The target was an EfeO-type cupredoxin-like domain-containing protein from a mine drainage metagenome.

Target sequence: MKRTLTTFIATLALVALGAGARPAGAAGVTNEVAAAGATSIVASSDGKFTPSTIVMHVGKTTTLHLTSSGGVHGLVSNRLHIPLTRIQPGKTVNVAVTPTKAGTYVLPCAIFCGLNHANMKLTVIVKQ

Starting nanobody, numbered sequentially along the chain: EVQLVESGGGLVQAGGSLRLSCVASGISIETNVLAWYRQPPGNERDWVATIVGGRTFYADSVKGRFTVSRDNAKNTLYLQMNSLEPEDTATYYCWDDDDEIWGQGTLVTVSS

The predicted pose of the binder on its target:
Amino acid sequence: MKRTLTTFIATLALVALGAGARPAGAAGVTNEVAAAGATSIVASSDGKFTPSTIVMHVGKTTTLHLTSSGGVHGLVSNRLHIPLTRIQPGKTVNVAVTPTKAGTYVLPCAIFCGLNHANMKLTVIVKQ
Amino acid sequence: EVQLVESGGGLVQAGGSLRLSCVASGISIETNVLAWYRQPPGNERDWVATIVGGRTFYADSVKGRFTVSRDNAKNTLYLQMNSLEPEDTATYYCWDDDDEIWGQGTLVTVSS
Repeated sequence: MKRTLTTFIATLALVALGAGARPAGAAGVTNEVAAAGATSIVASSDGKFTPSTIVMHVGKTTTLHLTSSGGVHGLVSNRLHIPLTRIQPGKTVNVAVTPTKAGTYVLPCAIFCGLNHANMKLTVIVKQ
Repeated sequence: EVQLVESGGGLVQAGGSLRLSCVASGISIETNVLAWYRQPPGNERDWVATIVGGRTFYADSVKGRFTVSRDNAKNTLYLQMNSLEPEDTATYYCWDDDDEIWGQGTLVTVSS
């Protein structure tokens, strides 16, 4: 069993997604997930993150639920405080992100050297 | 027993170079996902570089100045640091993502 010491989220018990909360990863789109506090991202062997663009807000924690539909992939961002995170088929890795500065962050895939690796990017738009 | 031991840190003038080593024991590192991190004084640990297979990846702040490599015969990961700047001052750590172990760290101080 791989020890995921970089999993900073004990357990996502999001019972209180509140009125108007949107389920994390609903429709797998790049639209807003701020109210849900979580979003699902799937890395695929064709070299894509789905969704490929997500929105966050300064000072608000978004928990990313990362999994792979094929192949091993990775994410890392010092500016978003995301440690090097391996994404493998059959496992979900959860990463809590609390951005401190608004802006657009482009996160290339950081681990696997697959066929379309050079173009594999996750864009994170951080709004106030 | 799996261990990573960093060495090669020290005091260097801005514009200078250092080469860090991370010697692995108890495992072969050839196929592992290996990384360098650094922790500046009073700050969190930041990712610096990753090597996996024949590929290398770098944080924007070090791209073009730092080179990660490995020597499989010596079971050793290297970080060549050129054009050092005072903001590169940190304790540098080796990380093995496959075994989820850290090294003990080696301090690099870059003076202006």

No experiments stand behind the structures or binding outcomes described here; all are computed predictions.

The first design introduced R55P into CDR2 of the nanobody, and predicted binding deteriorated relative to the starting baseline. R55 had packed against target C113, whereas the proline variant could not be placed reliably on the target. Proline shortens the side chain and restricts the backbone, and either change may have been costly in this version of the loop. The mutation was dropped.

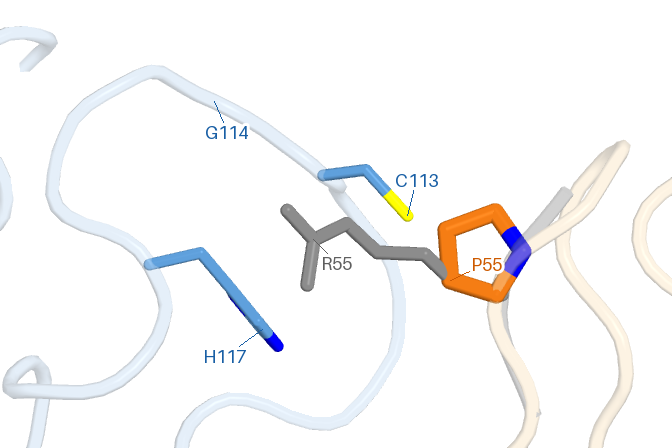
R55P overlaid on the earlier pose near target C113, G114 and H117, with the old side chain gray, the new one orange and target residues blue. Here and below, any dashes link polar atoms that lie close in one sampled model; only those that persist from model to model count as bonds in the text.

V52Y, also in CDR2, was computed to be favorable for binding. Valine had touched only target I111, while tyrosine kept that contact and reached target V72 as the binder shifted its pose. The broad aromatic ring probably covered more of this hydrophobic surface than valine could. This design became the baseline.

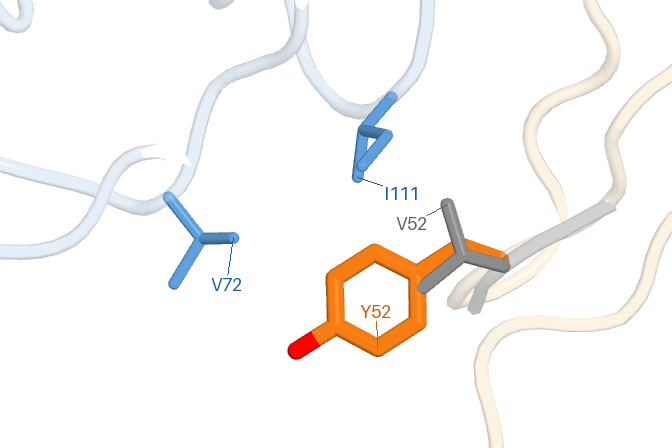
V52Y beside target V72 and I111, with the old binder overlaid on the new pose.

The CDR3 mutation D98G was predicted to leave the nanobody much less able to bind. D98 had formed a salt bridge with R86, on a strand of the target, and without it no dependable complex emerged. Glycine removes the negative charge and loosens the backbone, so the result suggested that this arginine needed a well-positioned acidic partner. D98 was retained.

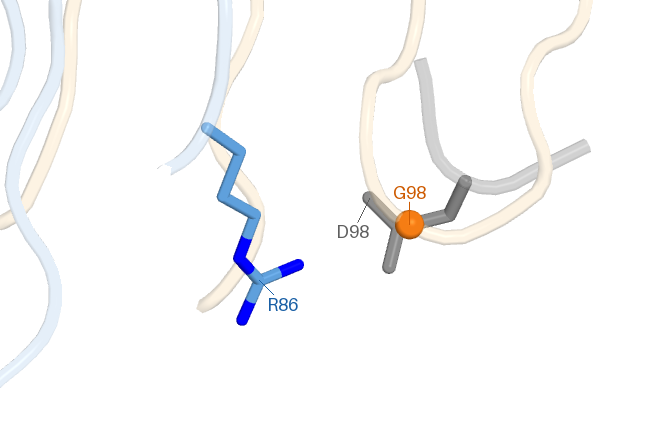
D98G and target R86.

With Y52R, modelled affinity fell far below the baseline. The tyrosine had rested on target V72 and I111, but the arginine variant found no convincing position on the target. A flexible, positively charged side chain was presumably a poor substitute for a ring against these aliphatic residues, and Y52 stayed.

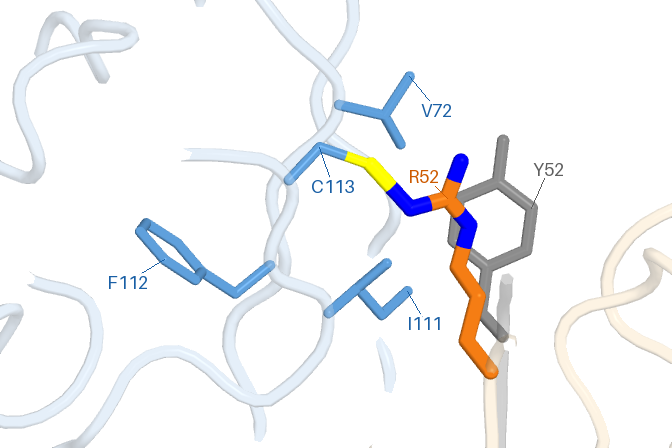
Y52R with target V72, I111, F112 and C113.

The expected effect of T50K in CDR2 was much weaker binding. T50 had only grazed target L84, A110 and I111, yet its replacement left the binding mode unresolved. A long, charged lysine may have been hard to accommodate among these nonpolar residues, where a small threonine fitted. The baseline was unchanged.

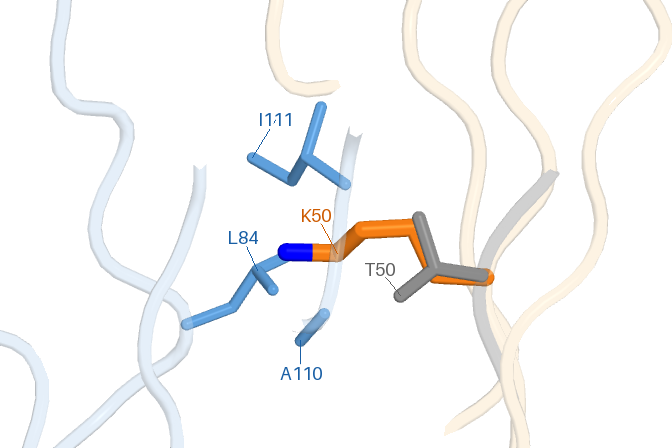
T50K overlaid on the earlier pose near target L84, A110 and I111.

For E100P in CDR3, predicted binding deteriorated sharply. In the baseline, E100 had packed against target R22 and formed a salt bridge with it; the variant had no reliable pose. Proline eliminated the charge and constrained the backbone together, so either could have been responsible. The glutamate was kept.

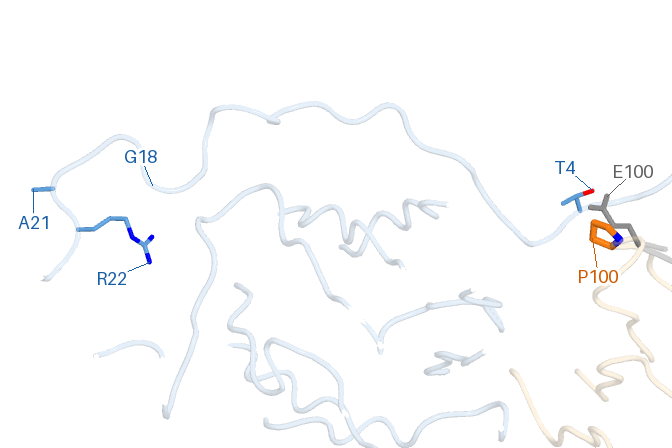
E100P with target T4, G18, A21 and R22.

Y52M was computed to be strongly unfavorable. No credible docking arrangement replaced the one in which tyrosine met target V72 and I111. Because methionine is also nonpolar, hydrophobicity alone appeared insufficient at this position, and the flat, rigid shape of the ring may have mattered. The design was set aside.

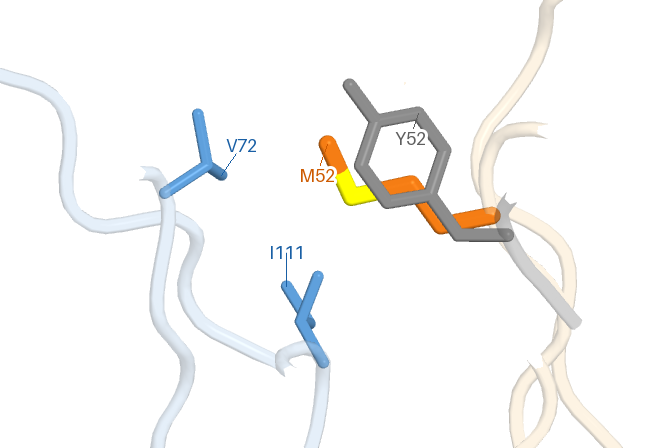
Y52M beside target V72 and I111.

The paired CDR3 mutations W95I and D97T were predicted to leave the binder far less able to engage the target. W95 had packed against target R22 and P23, and D97 had formed salt bridges with target R22 and R86. The double mutant could not be positioned with confidence. It lacked both a large aromatic surface and an acidic partner for the arginines, and the two losses could not be separated. Neither mutation was kept.

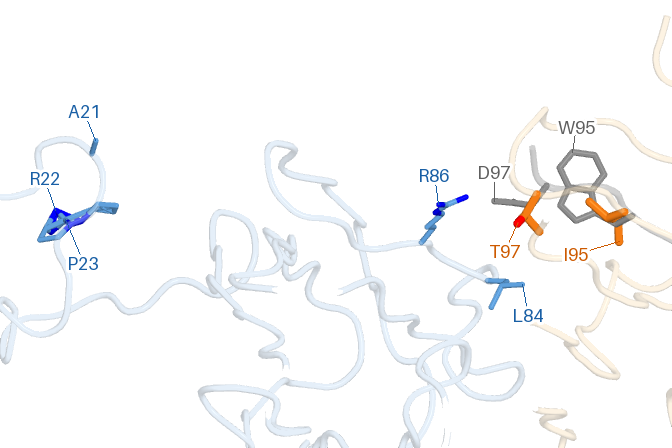
W95I and D97T with target A21, R22, P23, L84 and R86.

In the Y52E design, computed affinity decreased greatly relative to the baseline. The packing of tyrosine against target V72 and I111 gave way to an uncertain pose. With a basic, an acidic and a flexible nonpolar replacement all faring poorly, the simplest inference was that the aromatic side chain itself suited this site. Y52 remained.

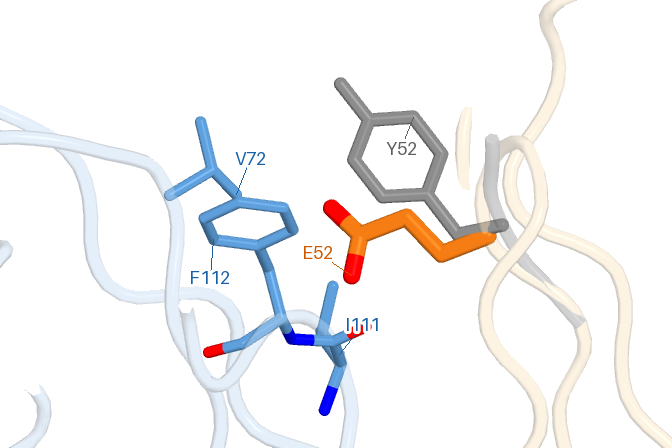
Y52E overlaid on the earlier pose near target V72, I111 and F112.

The predicted effect of combining R55P and F57L in CDR2 was stronger binding. In the baseline, R55 had only brushed target F112 and G114, whereas P55 packed against F112. F57 had contacted target C109, A110, I111 and F112, while L57 contacted A110, I111 and H117. The pose shifted, and binder T50 gained a hydrogen bond to the backbone of target A110, although Y52 lost its contact with target V72.

A more compact CDR2 surface may have seated better on this target loop. R55P had been unfavorable alone in the starting sequence, and F57L was not tested alone, so neither could be credited individually. Both were carried into the new baseline.

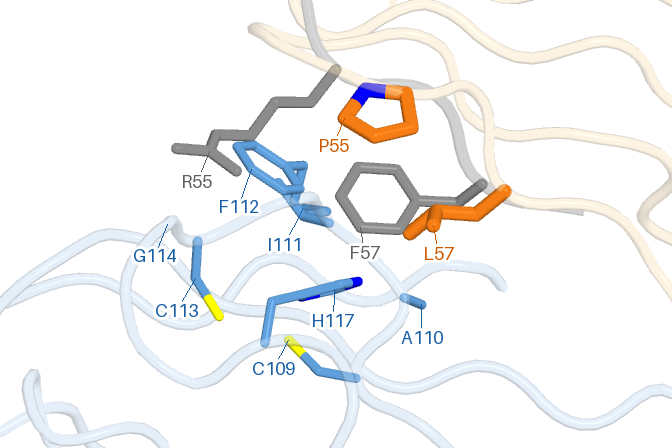
R55P and F57L beside the target segment from C109 to G114, and H117.

With G53D in CDR2, modelled binding deteriorated markedly. Glycine had made no steady contact with the target, and aspartate came only marginally into contact with target F112. The contacts did not explain so large a change, although the loop may have depended on the backbone freedom of glycine. G53 was retained.

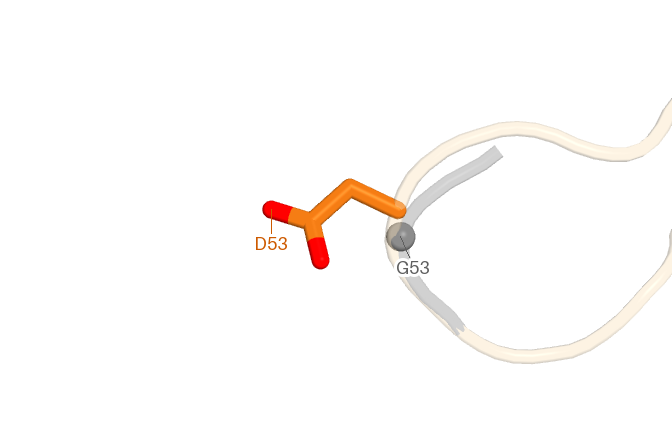
G53D, with no target residue close enough to be drawn.

L57W was predicted to be highly unfavorable. Like leucine, tryptophan packed against target A110 and I111, but it contacted F112 in place of H117. The pose moved, restoring the contact between binder Y52 and target V72 while breaking the hydrogen bond from binder T50 to the A110 backbone. The bulky ring probably displaced CDR2 from its preferred seat, and the mutation was discarded.

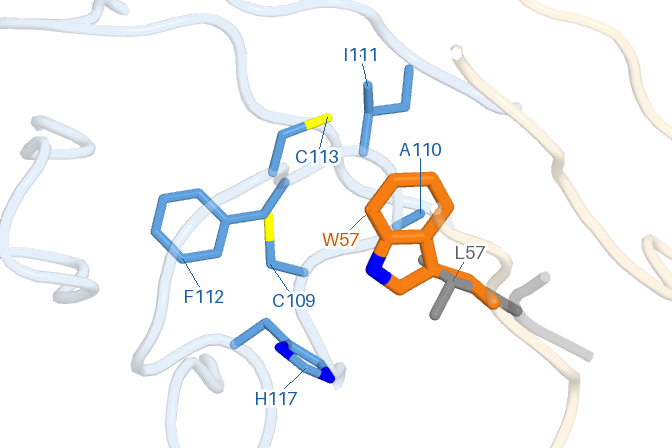
L57W beside the target segment from C109 to C113, and H117.

The CDR1 mutation V33I was predicted to leave the nanobody better able to bind. Both valine and isoleucine packed against target R86 and I111, so no new partner accounted for the gain. The added methylene may have filled the space between I111 and the aliphatic part of the arginine more completely. I33 joined the baseline.

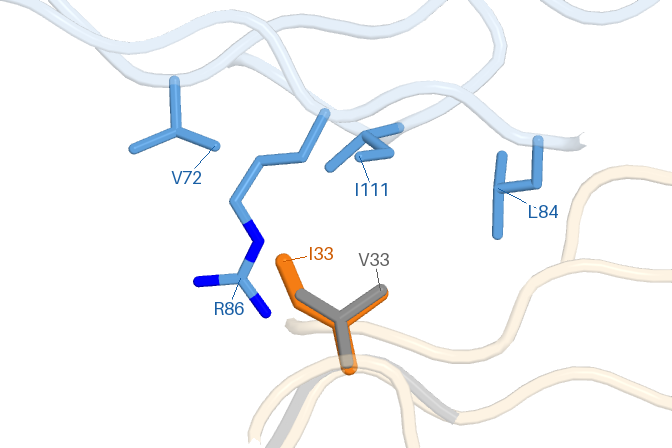
V33I with target V72, L84, R86 and I111.

For L57H, computed affinity was far lower than that of the baseline. Histidine kept the contacts with target A110, I111 and H117, added F112, and formed a hydrogen bond to H117. However, the pose shifted, and binder T50 lost both its hydrogen bond to the A110 backbone and its packing against I111. As with tryptophan, new contacts made by a ring at position 57 apparently did not compensate for disturbing T50. The mutation was not adopted.

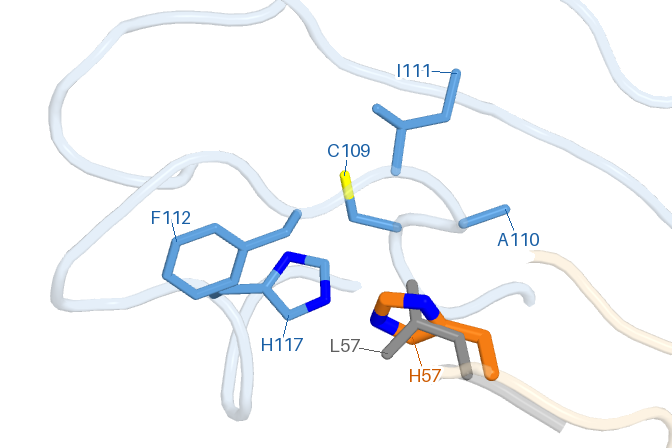
L57H with target C109, A110, I111, F112 and H117.

The expected effect of L57V was stronger binding. Valine maintained packing against target A110 and I111 and exchanged H117 for F112, while binder T50 gained packing against target L84. Tryptophan had touched the same residues as valine, so the identity of the partners could not explain the gain. More plausibly, the small branched side chain let neighboring parts of CDR2 settle against the target. This design became the baseline.

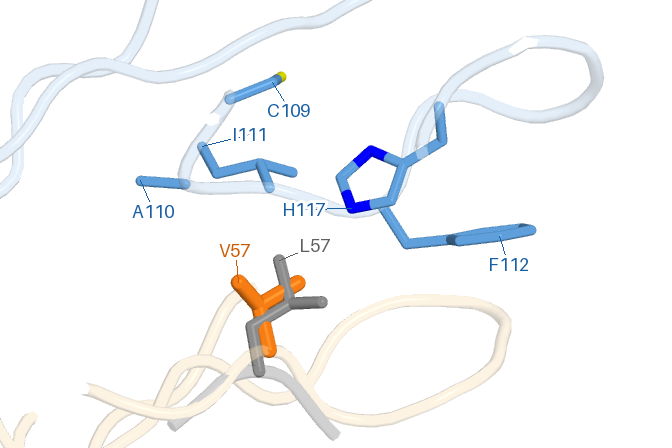
L57V with target C109, A110, I111, F112 and H117.

With P55M, predicted binding deteriorated relative to the baseline. Methionine still packed against target F112, as proline had, but binder T50 lost its packing against target L84, A110 and I111. In this sequence context, proline may have held CDR2 in a shape that supported contacts some distance from position 55. P55 was kept.

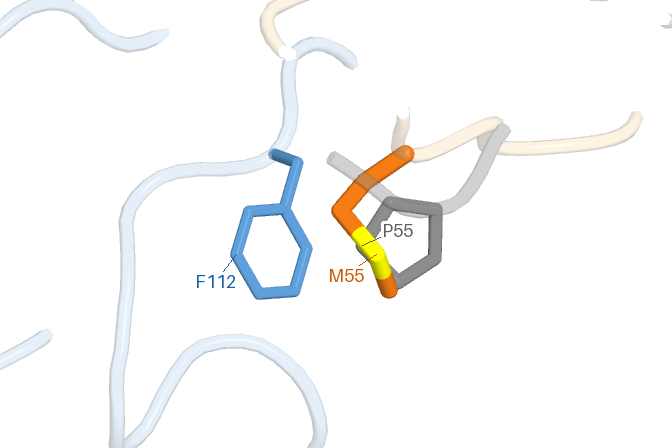
P55M beside target F112, with the old binder overlaid on the new pose.

I33P was modelled as strongly unfavorable. Isoleucine had packed against target R86 and I111, whereas proline made only glancing contact with R86. In the shifted pose, binder Y52 picked up R86, but T50 no longer packed against target A110 and I111. Proline probably left space unfilled and may also have distorted CDR1, so the baseline kept I33.

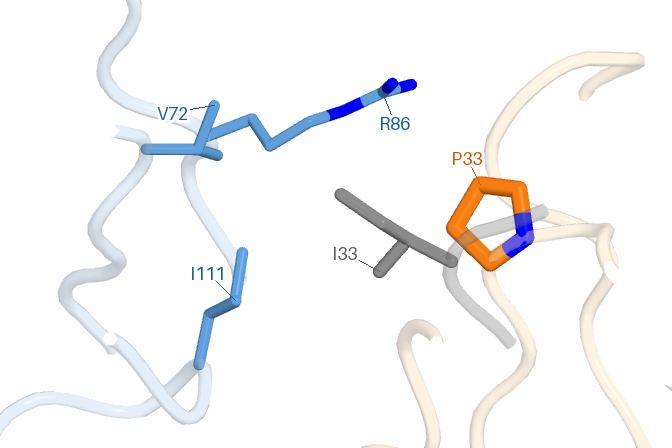
I33P with target V72, R86 and I111.

Together, G53K and V57L in CDR2 were predicted to leave the binder less able to bind. K53, like the glycine it replaced in this baseline, scarcely reached target F112. L57 packed only against target A110, giving up the contacts that valine had made with I111 and F112. That loss agreed with the earlier preference for valine over leucine, but a contribution from the lysine could not be excluded. Neither mutation was carried forward.

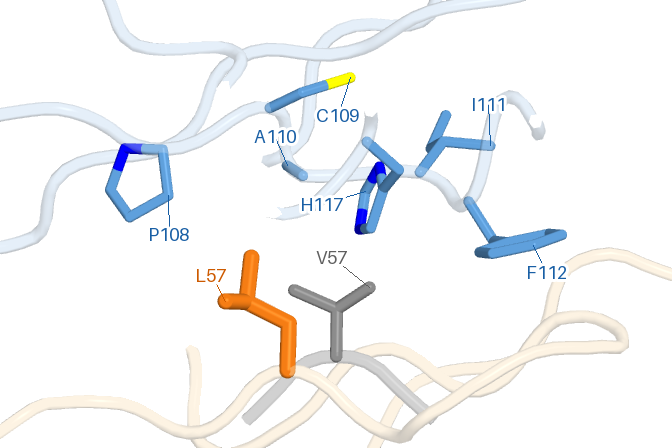
V57L beside the target segment from P108 to F112, and H117.

The best design overall was therefore the one obtained with L57V. It differed from the starting nanobody by V33I, V52Y, R55P and F57V, had a confidently modelled interface, and was predicted to bind far better than the start.

Final sequence: EVQLVESGGGLVQAGGSLRLSCVASGISIETNILAWYRQPPGNERDWVATIYGGPTVYADSVKGRFTVSRDNAKNTLYLQMNSLEPEDTATYYCWDDDDEIWGQGTLVTVSS

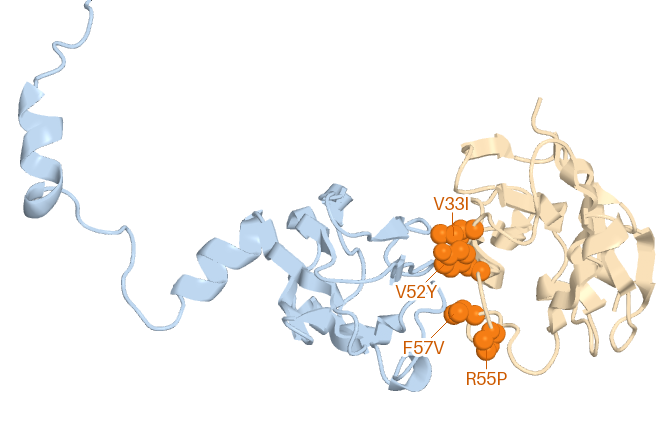
The whole final complex, with the target pale blue, the binder pale orange and side chains that differ from the start shown as orange spheres.

Overall, the predictions favored a closely fitting, largely nonpolar surface against the target loop bearing A110, I111 and F112. On the binder, this meant isoleucine at 33 against target R86 and I111, tyrosine at 52 against I111, and small aliphatic valine at 57 against all three loop residues. Proline at 55 covered F112, but was favored only in the remodelled CDR2. T50 packed against target L84, A110 and I111 and hydrogen-bonded to the A110 backbone, and several designs with weaker predicted binding had disturbed these contacts.

Around this patch, the models favored acidic side chains at binder positions 97 and 98, both paired with target R86. The framework also contributed, although it was never varied: Y37 hydrogen-bonded to the backbone of target L84, E44 hydrogen-bonded to H81, D46 packed against N78, and W47 packed against V76 and made a backbone hydrogen bond with N78. The predictions argued against lysine at 50, charged or flexible replacements at 52, aspartate at 53, rings at 57, proline at 33 or 100, and removal of the CDR3 acids.